# Side-chain swaps in a minibinder for 5-formyltetrahydrofolate cyclo-ligase

The target is 5-formyltetrahydrofolate cyclo-ligase from Betaproteobacteria: MVEPNEDNTAWRRVLRREMVARRGALSDAEHAGLSARIVEQLLAALPTPRVFAFCWPIKHEPDVRAVVESWAMRGAQAALPVVMAEDTPLAFRLWTPEMVLEMDRYGIPTPTAGDLVVPDMILLPLNGFDAAGYRLGYGGGYFDRTLAALSPRPLAVGVGFEVNRLASIRPEVHDQRLDWIVTEAGAVRLAA

The starting binder has 64 residues: MLTKEQKKELIKMLKKLDPFDYKEFQKLYKKAKEFGASPSLLKKIREIFVSDEDPVEEVINDLE

The site has three parts. A target helix bearing R13, R16 and R17 faces the binder loop containing D18 and F20. Target residues 103–109, Y138 and Y142 form a tyrosine-rich surface for binder helix 2. The target loop I58–H60 meets the end of binder helix 3.

All structures and effects on binding described here are computed, and none has been tested experimentally. Each variant is built on the best design so far and compared with it. Residues belong to the binder unless assigned to the target.

## 1. F20→Y + Y29→F

This pair comes out ahead in the prediction and is kept. Loop residue Y20 retains its predecessor's contacts with target R16, R17, V20 and K59. In helix 2, F29 still covers target R105–G107 and adds target M103, while F49 leaves target I108. Losing a hydroxyl may suit the nonpolar methionine, but neither swap is tested alone.

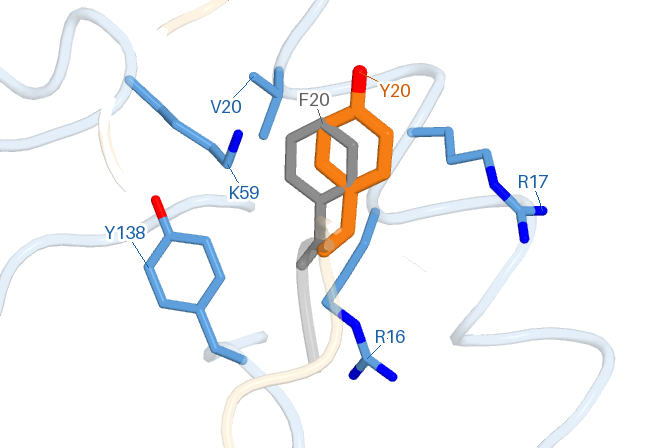
F20→Y beside target R16, R17, V20 and K59, with the old side chain gray, the new one orange and target residues blue. Throughout, dashed lines are the polar contacts of just the one model drawn; a bond that most other predictions lack is treated as absent in the text.

## 2. F25→Y + R46→Y

These swaps are predicted to stabilize the complex, and both carry forward. Y25, in helix 2, stays against target G107 and gains a hydrogen bond to its backbone. Y46, in helix 3, keeps contact with target M103 and P109 but gives up arginine's bond to that same glycine. The hydrogen bond thus changes hands, leaving a ring against two nonpolar side chains.

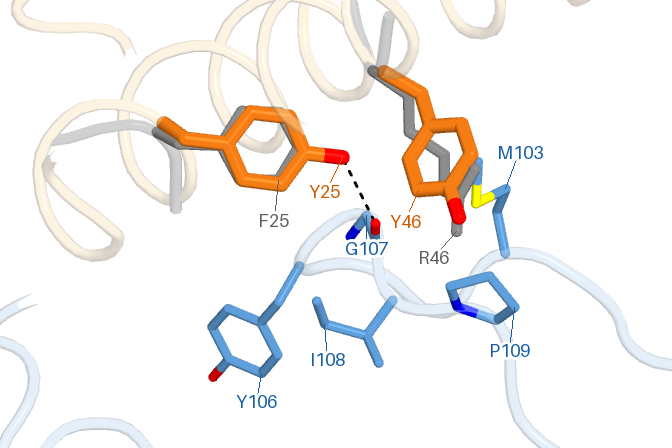
F25→Y + R46→Y with target M103, G107 and P109.

## 3. Q26→I

Isoleucine leaves the prediction essentially unchanged, so Q26 stays. This helix 2 position trades a hydrogen bond to target Y142 for nonpolar contact with target V83 and Y142, still touching target Y106. The gain and loss may cancel.

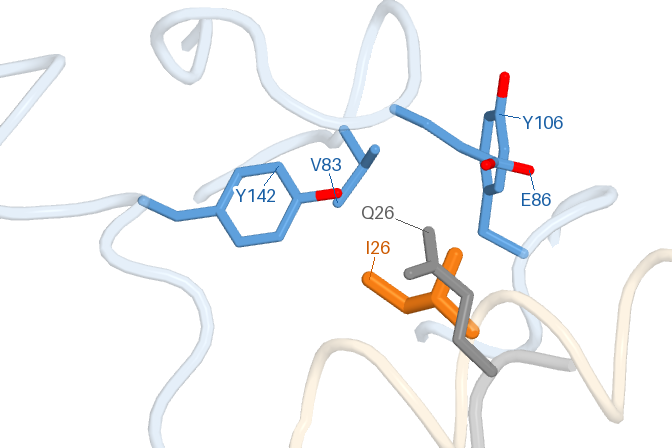
Q26→I among target V83, Y106 and Y142.

## 4. Q26→R

Arginine underperforms in silico and is dropped. It preserves the contact with target Y106 and the hydrogen bond to target Y142, so local interactions offer little explanation. Elsewhere, D18 loses its packing against target R13, as does K23 against target G140, perhaps reflecting a shifted fit.

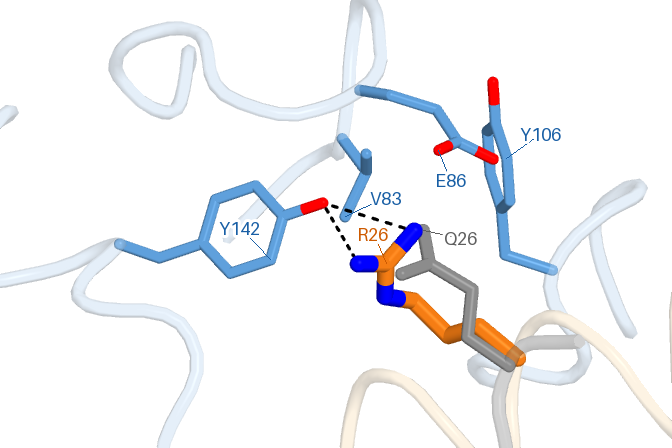
Q26→R near target Y106 and Y142.

## 5. Y46→G + I48→D

By the model, this variant is far less likely to bind, and it is discarded. It cannot be placed reliably on the target, so its contacts are unknown. Glycine removes the ring lying against target M103 and P109 and may loosen helix 3. Aspartate adds charge where I48 bonds through its backbone to target K59. Either could be responsible.

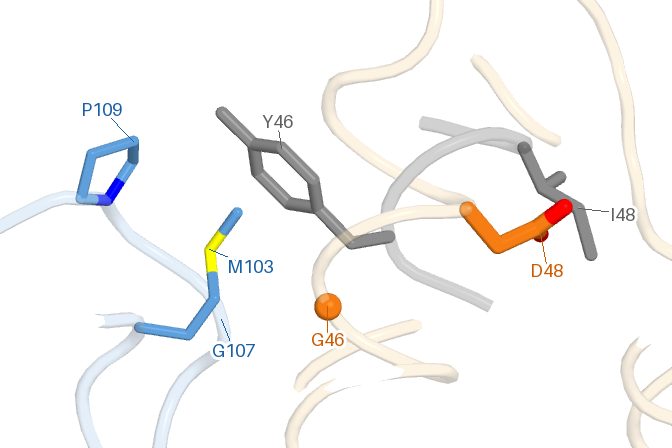
Y46→G + I48→D with target M103, G107 and P109.

## 6. Q26→W + E34→D

The pair comes out behind in the prediction and is set aside. W26 reaches target V83, Y106, I108 and Y142, but glutamine's hydrogen bond disappears, as does a salt bridge from K30 to target E86. Position 34 has no consistent target contact in either form. Broader contact need not mean a better fit.

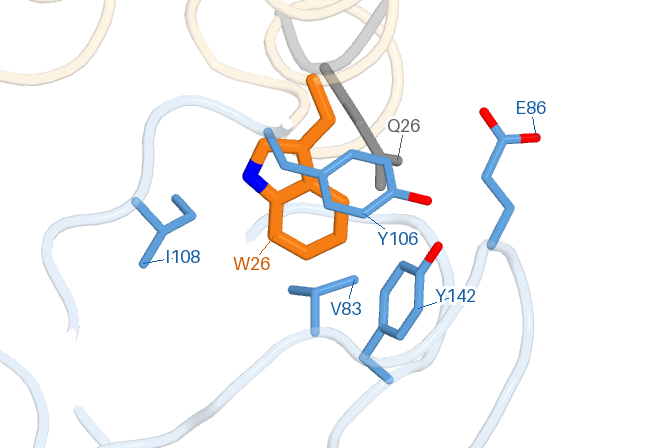
Q26→W among target V83, Y106, I108 and Y142.

## 7. D18→K + Y25→F

Together these swaps are predicted to destabilize the complex severely, and neither is kept. No dependable bound arrangement emerges. D18 forms salt bridges with target R13 and R17, so lysine plausibly turns attraction into repulsion. F25 also lacks the hydroxyl that bonds to target G107, and the two effects cannot be separated.

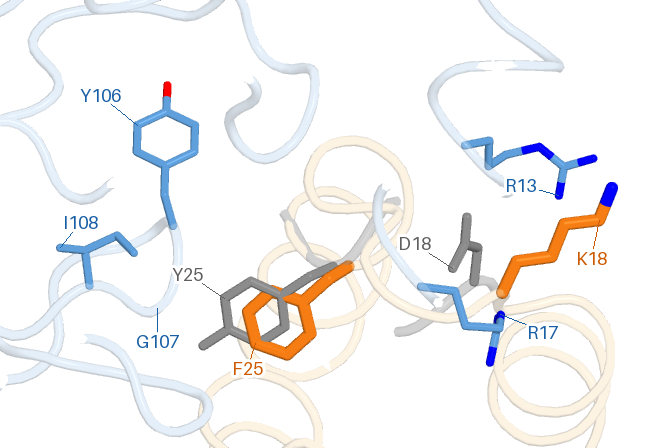
D18→K + Y25→F laid onto the earlier design's pose, with target R13, R17 and G107.

## 8. Y25→Q

This single swap falls far behind in the prediction, and Y25 remains. Tyrosine both rests against target G107 and bonds to its backbone, whereas glutamine holds no steady contact. Glycine leaves the backbone exposed, which probably suits a flat ring better than a flexible polar chain.

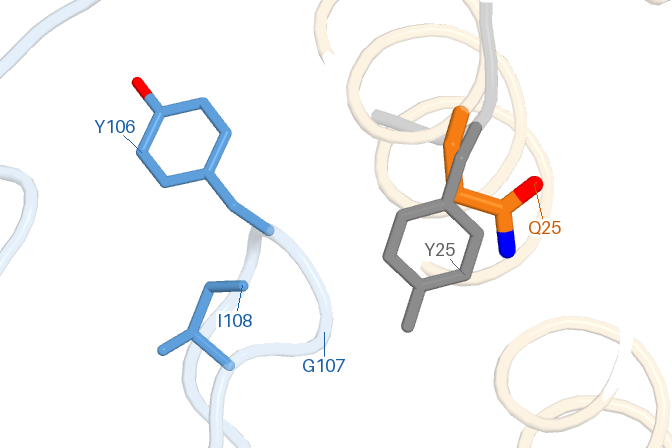
Y25→Q beside target Y106, G107 and I108.

## 9. Y46→K + I48→L

The variant underperforms badly in silico and is rejected. Its position on the target is too uncertain to assign contacts. Lysine may cover target M103 and P109 less well than a ring, though charge alone is a doubtful explanation, since the starting design has arginine here. Leucine could also disturb the backbone bond from position 48 to target K59.

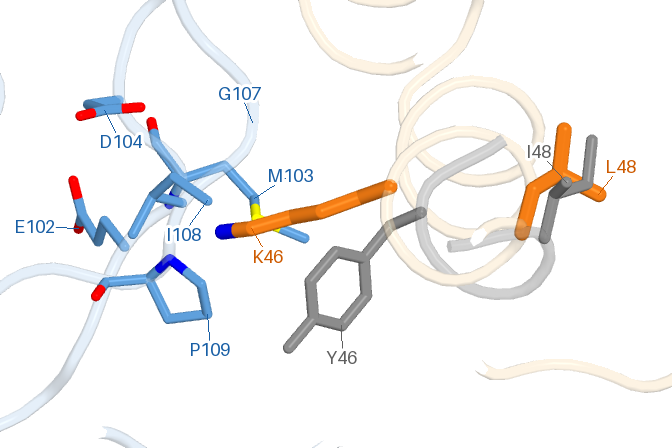
Y46→K + I48→L superimposed on the earlier design's pose, with target M103, G107 and P109.

## 10. Y22→T + E34→S

The modeled chance of binding stays about level, and the swaps are not adopted. In helix 2, T22 loses the ring's contacts with target I108, Y138 and Y142 but keeps the backbone hydrogen bond to target Y138. F49 picks up target I108, possibly compensating, while position 34 remains out of contact. The ring at 22 appears dispensable.

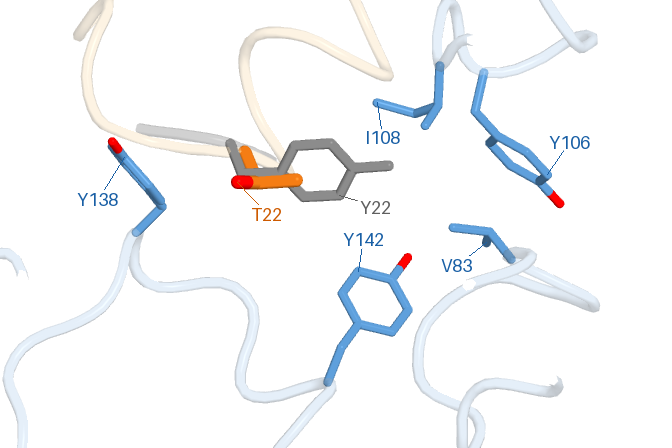
Y22→T near target I108, Y138 and Y142.

## 11. Y22→M + F49→W

This combination outperforms in silico and becomes the best design so far. M22 keeps the backbone bond and the contacts with target Y138 and Y142, exchanging target I108 for G140. In helix 3, the larger W49 ring still meets target I58 and Y138 and now lies against target K59, which also gains a hydrogen bond from the P19 backbone. Either swap may improve the fit.

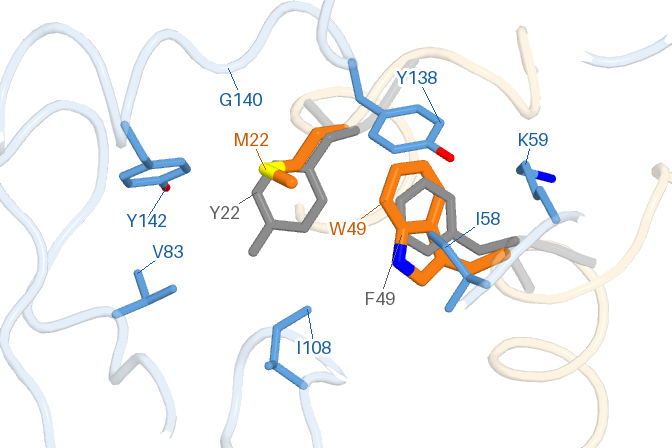
Y22→M + F49→W with target I58, K59, Y138, G140 and Y142.

## 12. F29→Q + V50→L

Binding becomes much less likely by the model, so both swaps are dropped. F29 spans target M103 and R105–G107, whereas Q29 reaches only the glycine. L50 reproduces valine's contact with target I58 and backbone bond to target K59. The lost ring is therefore the likelier cause, although it is not isolated.

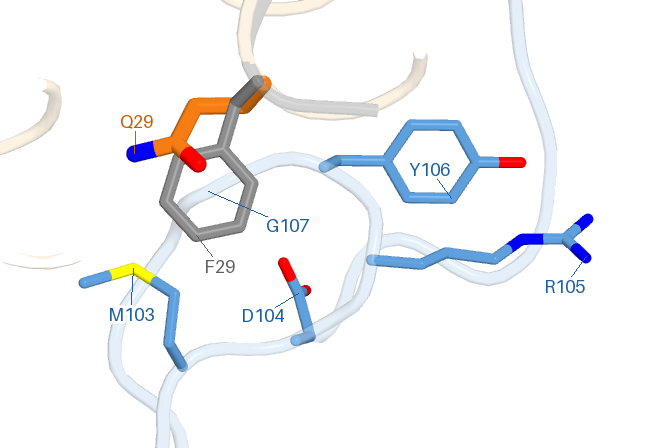
F29→Q beside target M103, R105, Y106 and G107.

## 13. Q26→R

On the updated design, arginine again comes out behind in the prediction and is not kept. It touches target Y106 and Y142 without glutamine's hydrogen bond, and M22 and K23 both leave target G140. Because the bond survives in variant 4, a shared explanation is more likely poor accommodation of the long, charged side chain.

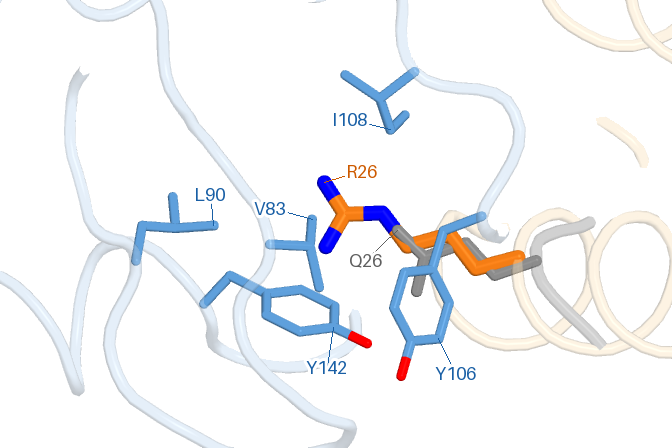
Q26→R among target V83, Y106, I108 and Y142.

## 14. K30→A + W49→I

These swaps are predicted to destabilize the complex and are discarded. Position 30 only grazes target R105 and Y106 in either form. I49 merely brushes target I58 and K59, losing tryptophan's contact with target Y138, and the backbone bonds from positions 19 and 49 to target K59 disappear. A large ring may help seat this region.

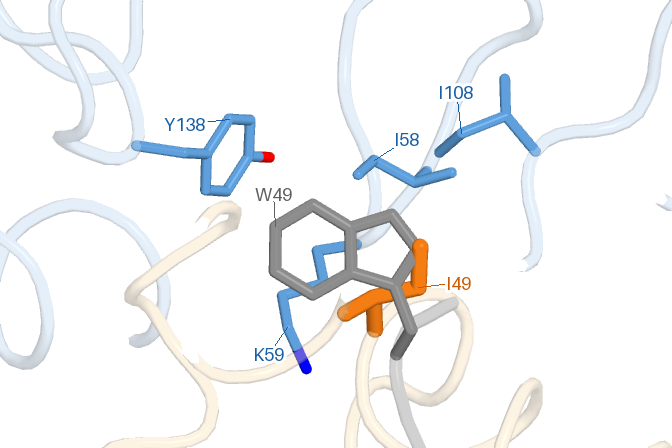
W49→I with target I58, K59 and Y138.

## 15. D21→Y + F29→P

The prediction puts this pair far behind, and it goes no further. The model finds no trustworthy placement. Proline removes the ring covering target M103 and R105–G107 and, lacking a backbone NH, probably disrupts helix 2. Loop residue D21 only skims target Y138, but a bulky replacement could also interfere.

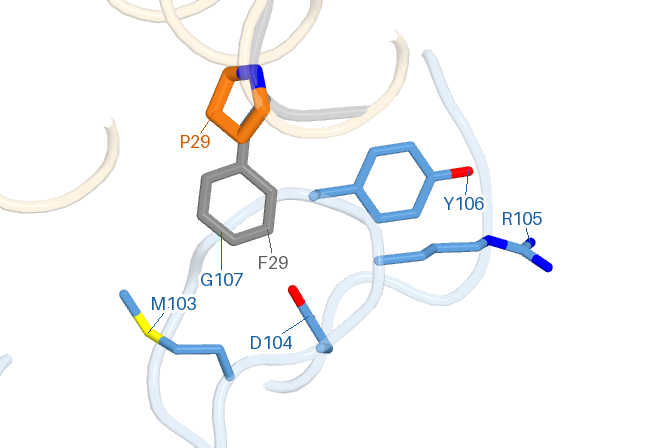
F29→P laid onto the earlier design's pose, with target M103 and R105–G107.

## 16. K23→R

Arginine makes no appreciable difference in silico, so K23 stays. From helix 2, both side chains form a salt bridge with target D87, touch target G140 and sit near the like charge of target R145. Conserving the charge seems to conserve attraction and repulsion alike.

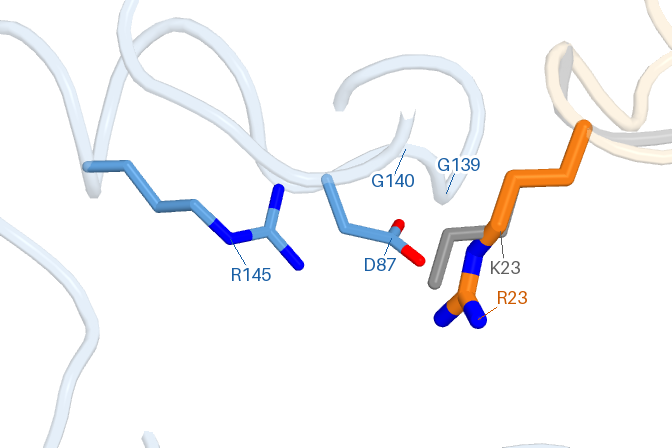
K23→R near target D87, G140 and R145.

## 17. Q26→I

This time isoleucine makes binding more likely by the model, and it is kept. It again gives up the hydrogen bond and nestles among target V83, Y106 and Y142. K30 and K33 gain contact with target Y106 and R105, respectively, and K23 no longer sits close to target R145, though M22 loses some packing. Only Y22→M + F49→W distinguishes this design from variant 3, so the value of I26 appears to depend on that background.

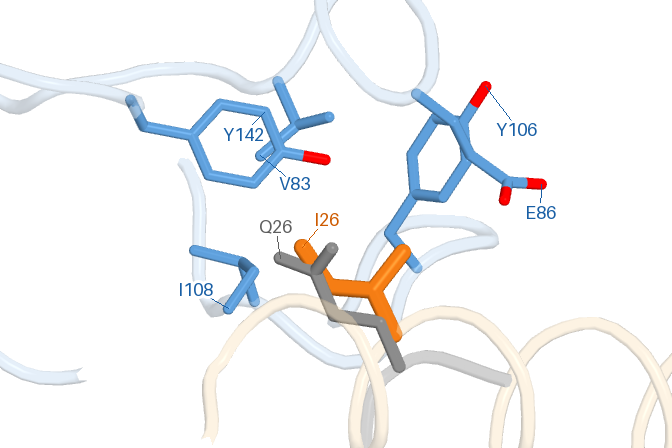
Q26→I with target V83, Y106, I108 and Y142.

## 18. Y25→T + Y46→V

This variant underperforms by a wide margin in silico and is rejected. T25 loses its hold on target G107, while V46 still touches target M103 and P109 and adds that glycine. The backbone bonds from W49 and V50 to target K59 also vanish. Variant 8 suggests that losing Y25 could suffice, although V46 may contribute.

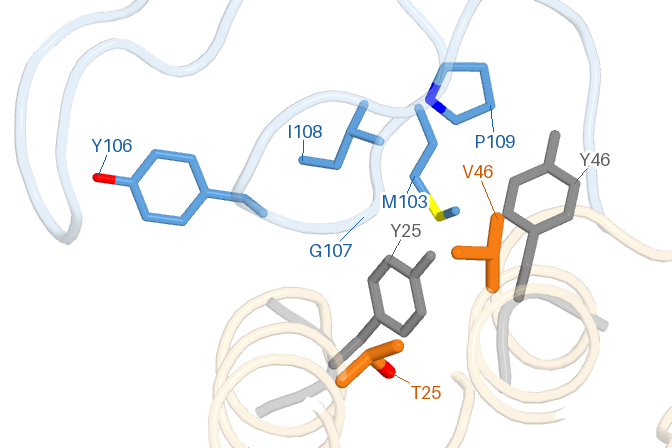
Y25→T + Y46→V beside target M103, G107 and P109.

## The final design

Variant 17 is the best overall and comes out far ahead of the start in the prediction, with a confidently modeled interface. It carries F20→Y + Y22→M + F25→Y + Q26→I + Y29→F + R46→Y + F49→W.

Its sequence is: MLTKEQKKELIKMLKKLDPYDMKEYIKLFKKAKEFGASPSLLKKIYEIWVSDEDPVEEVINDLE

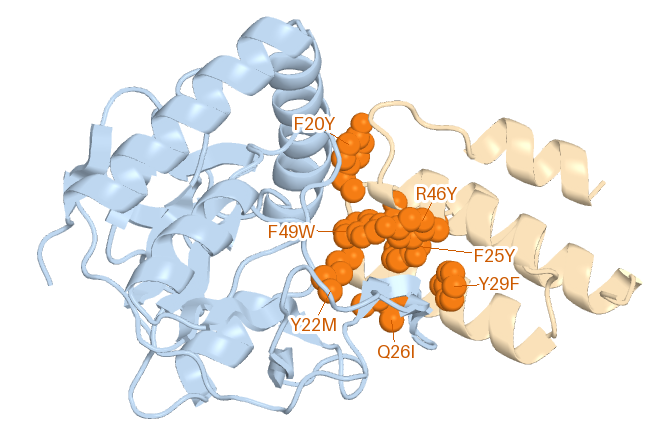
The final complex, with the target pale blue, the binder pale orange and side chains that differ from the start as orange spheres.

## What this target wants

The predictions favor aromatic rings over target residues 103–109: Y25 bonding to the backbone of target G107, F29 beside it, and Y46 against target M103 and P109. The evidence is cleanest at position 25, since the other two change only in pairs.

They also favor a large ring at 49, with the backbone of residues 48–51 bonding to target K59. Alongside M22 and W49, the medium-sized nonpolar I26 suits target V83, Y106 and Y142. Position 22 keeps its backbone bond to target Y138 with quite different side chains. The favored design has an acidic residue at 18 and a ring at 20 facing the target's arginines, while either lysine or arginine at 23 serves target D87.

The predictions argue against arginine at 26 and smaller polar residues at 25. With less certainty, because the swaps come paired, they also disfavor positive charge at 18, tryptophan at 26, proline within helix 2, and removal of the rings at 29, 46 or 49.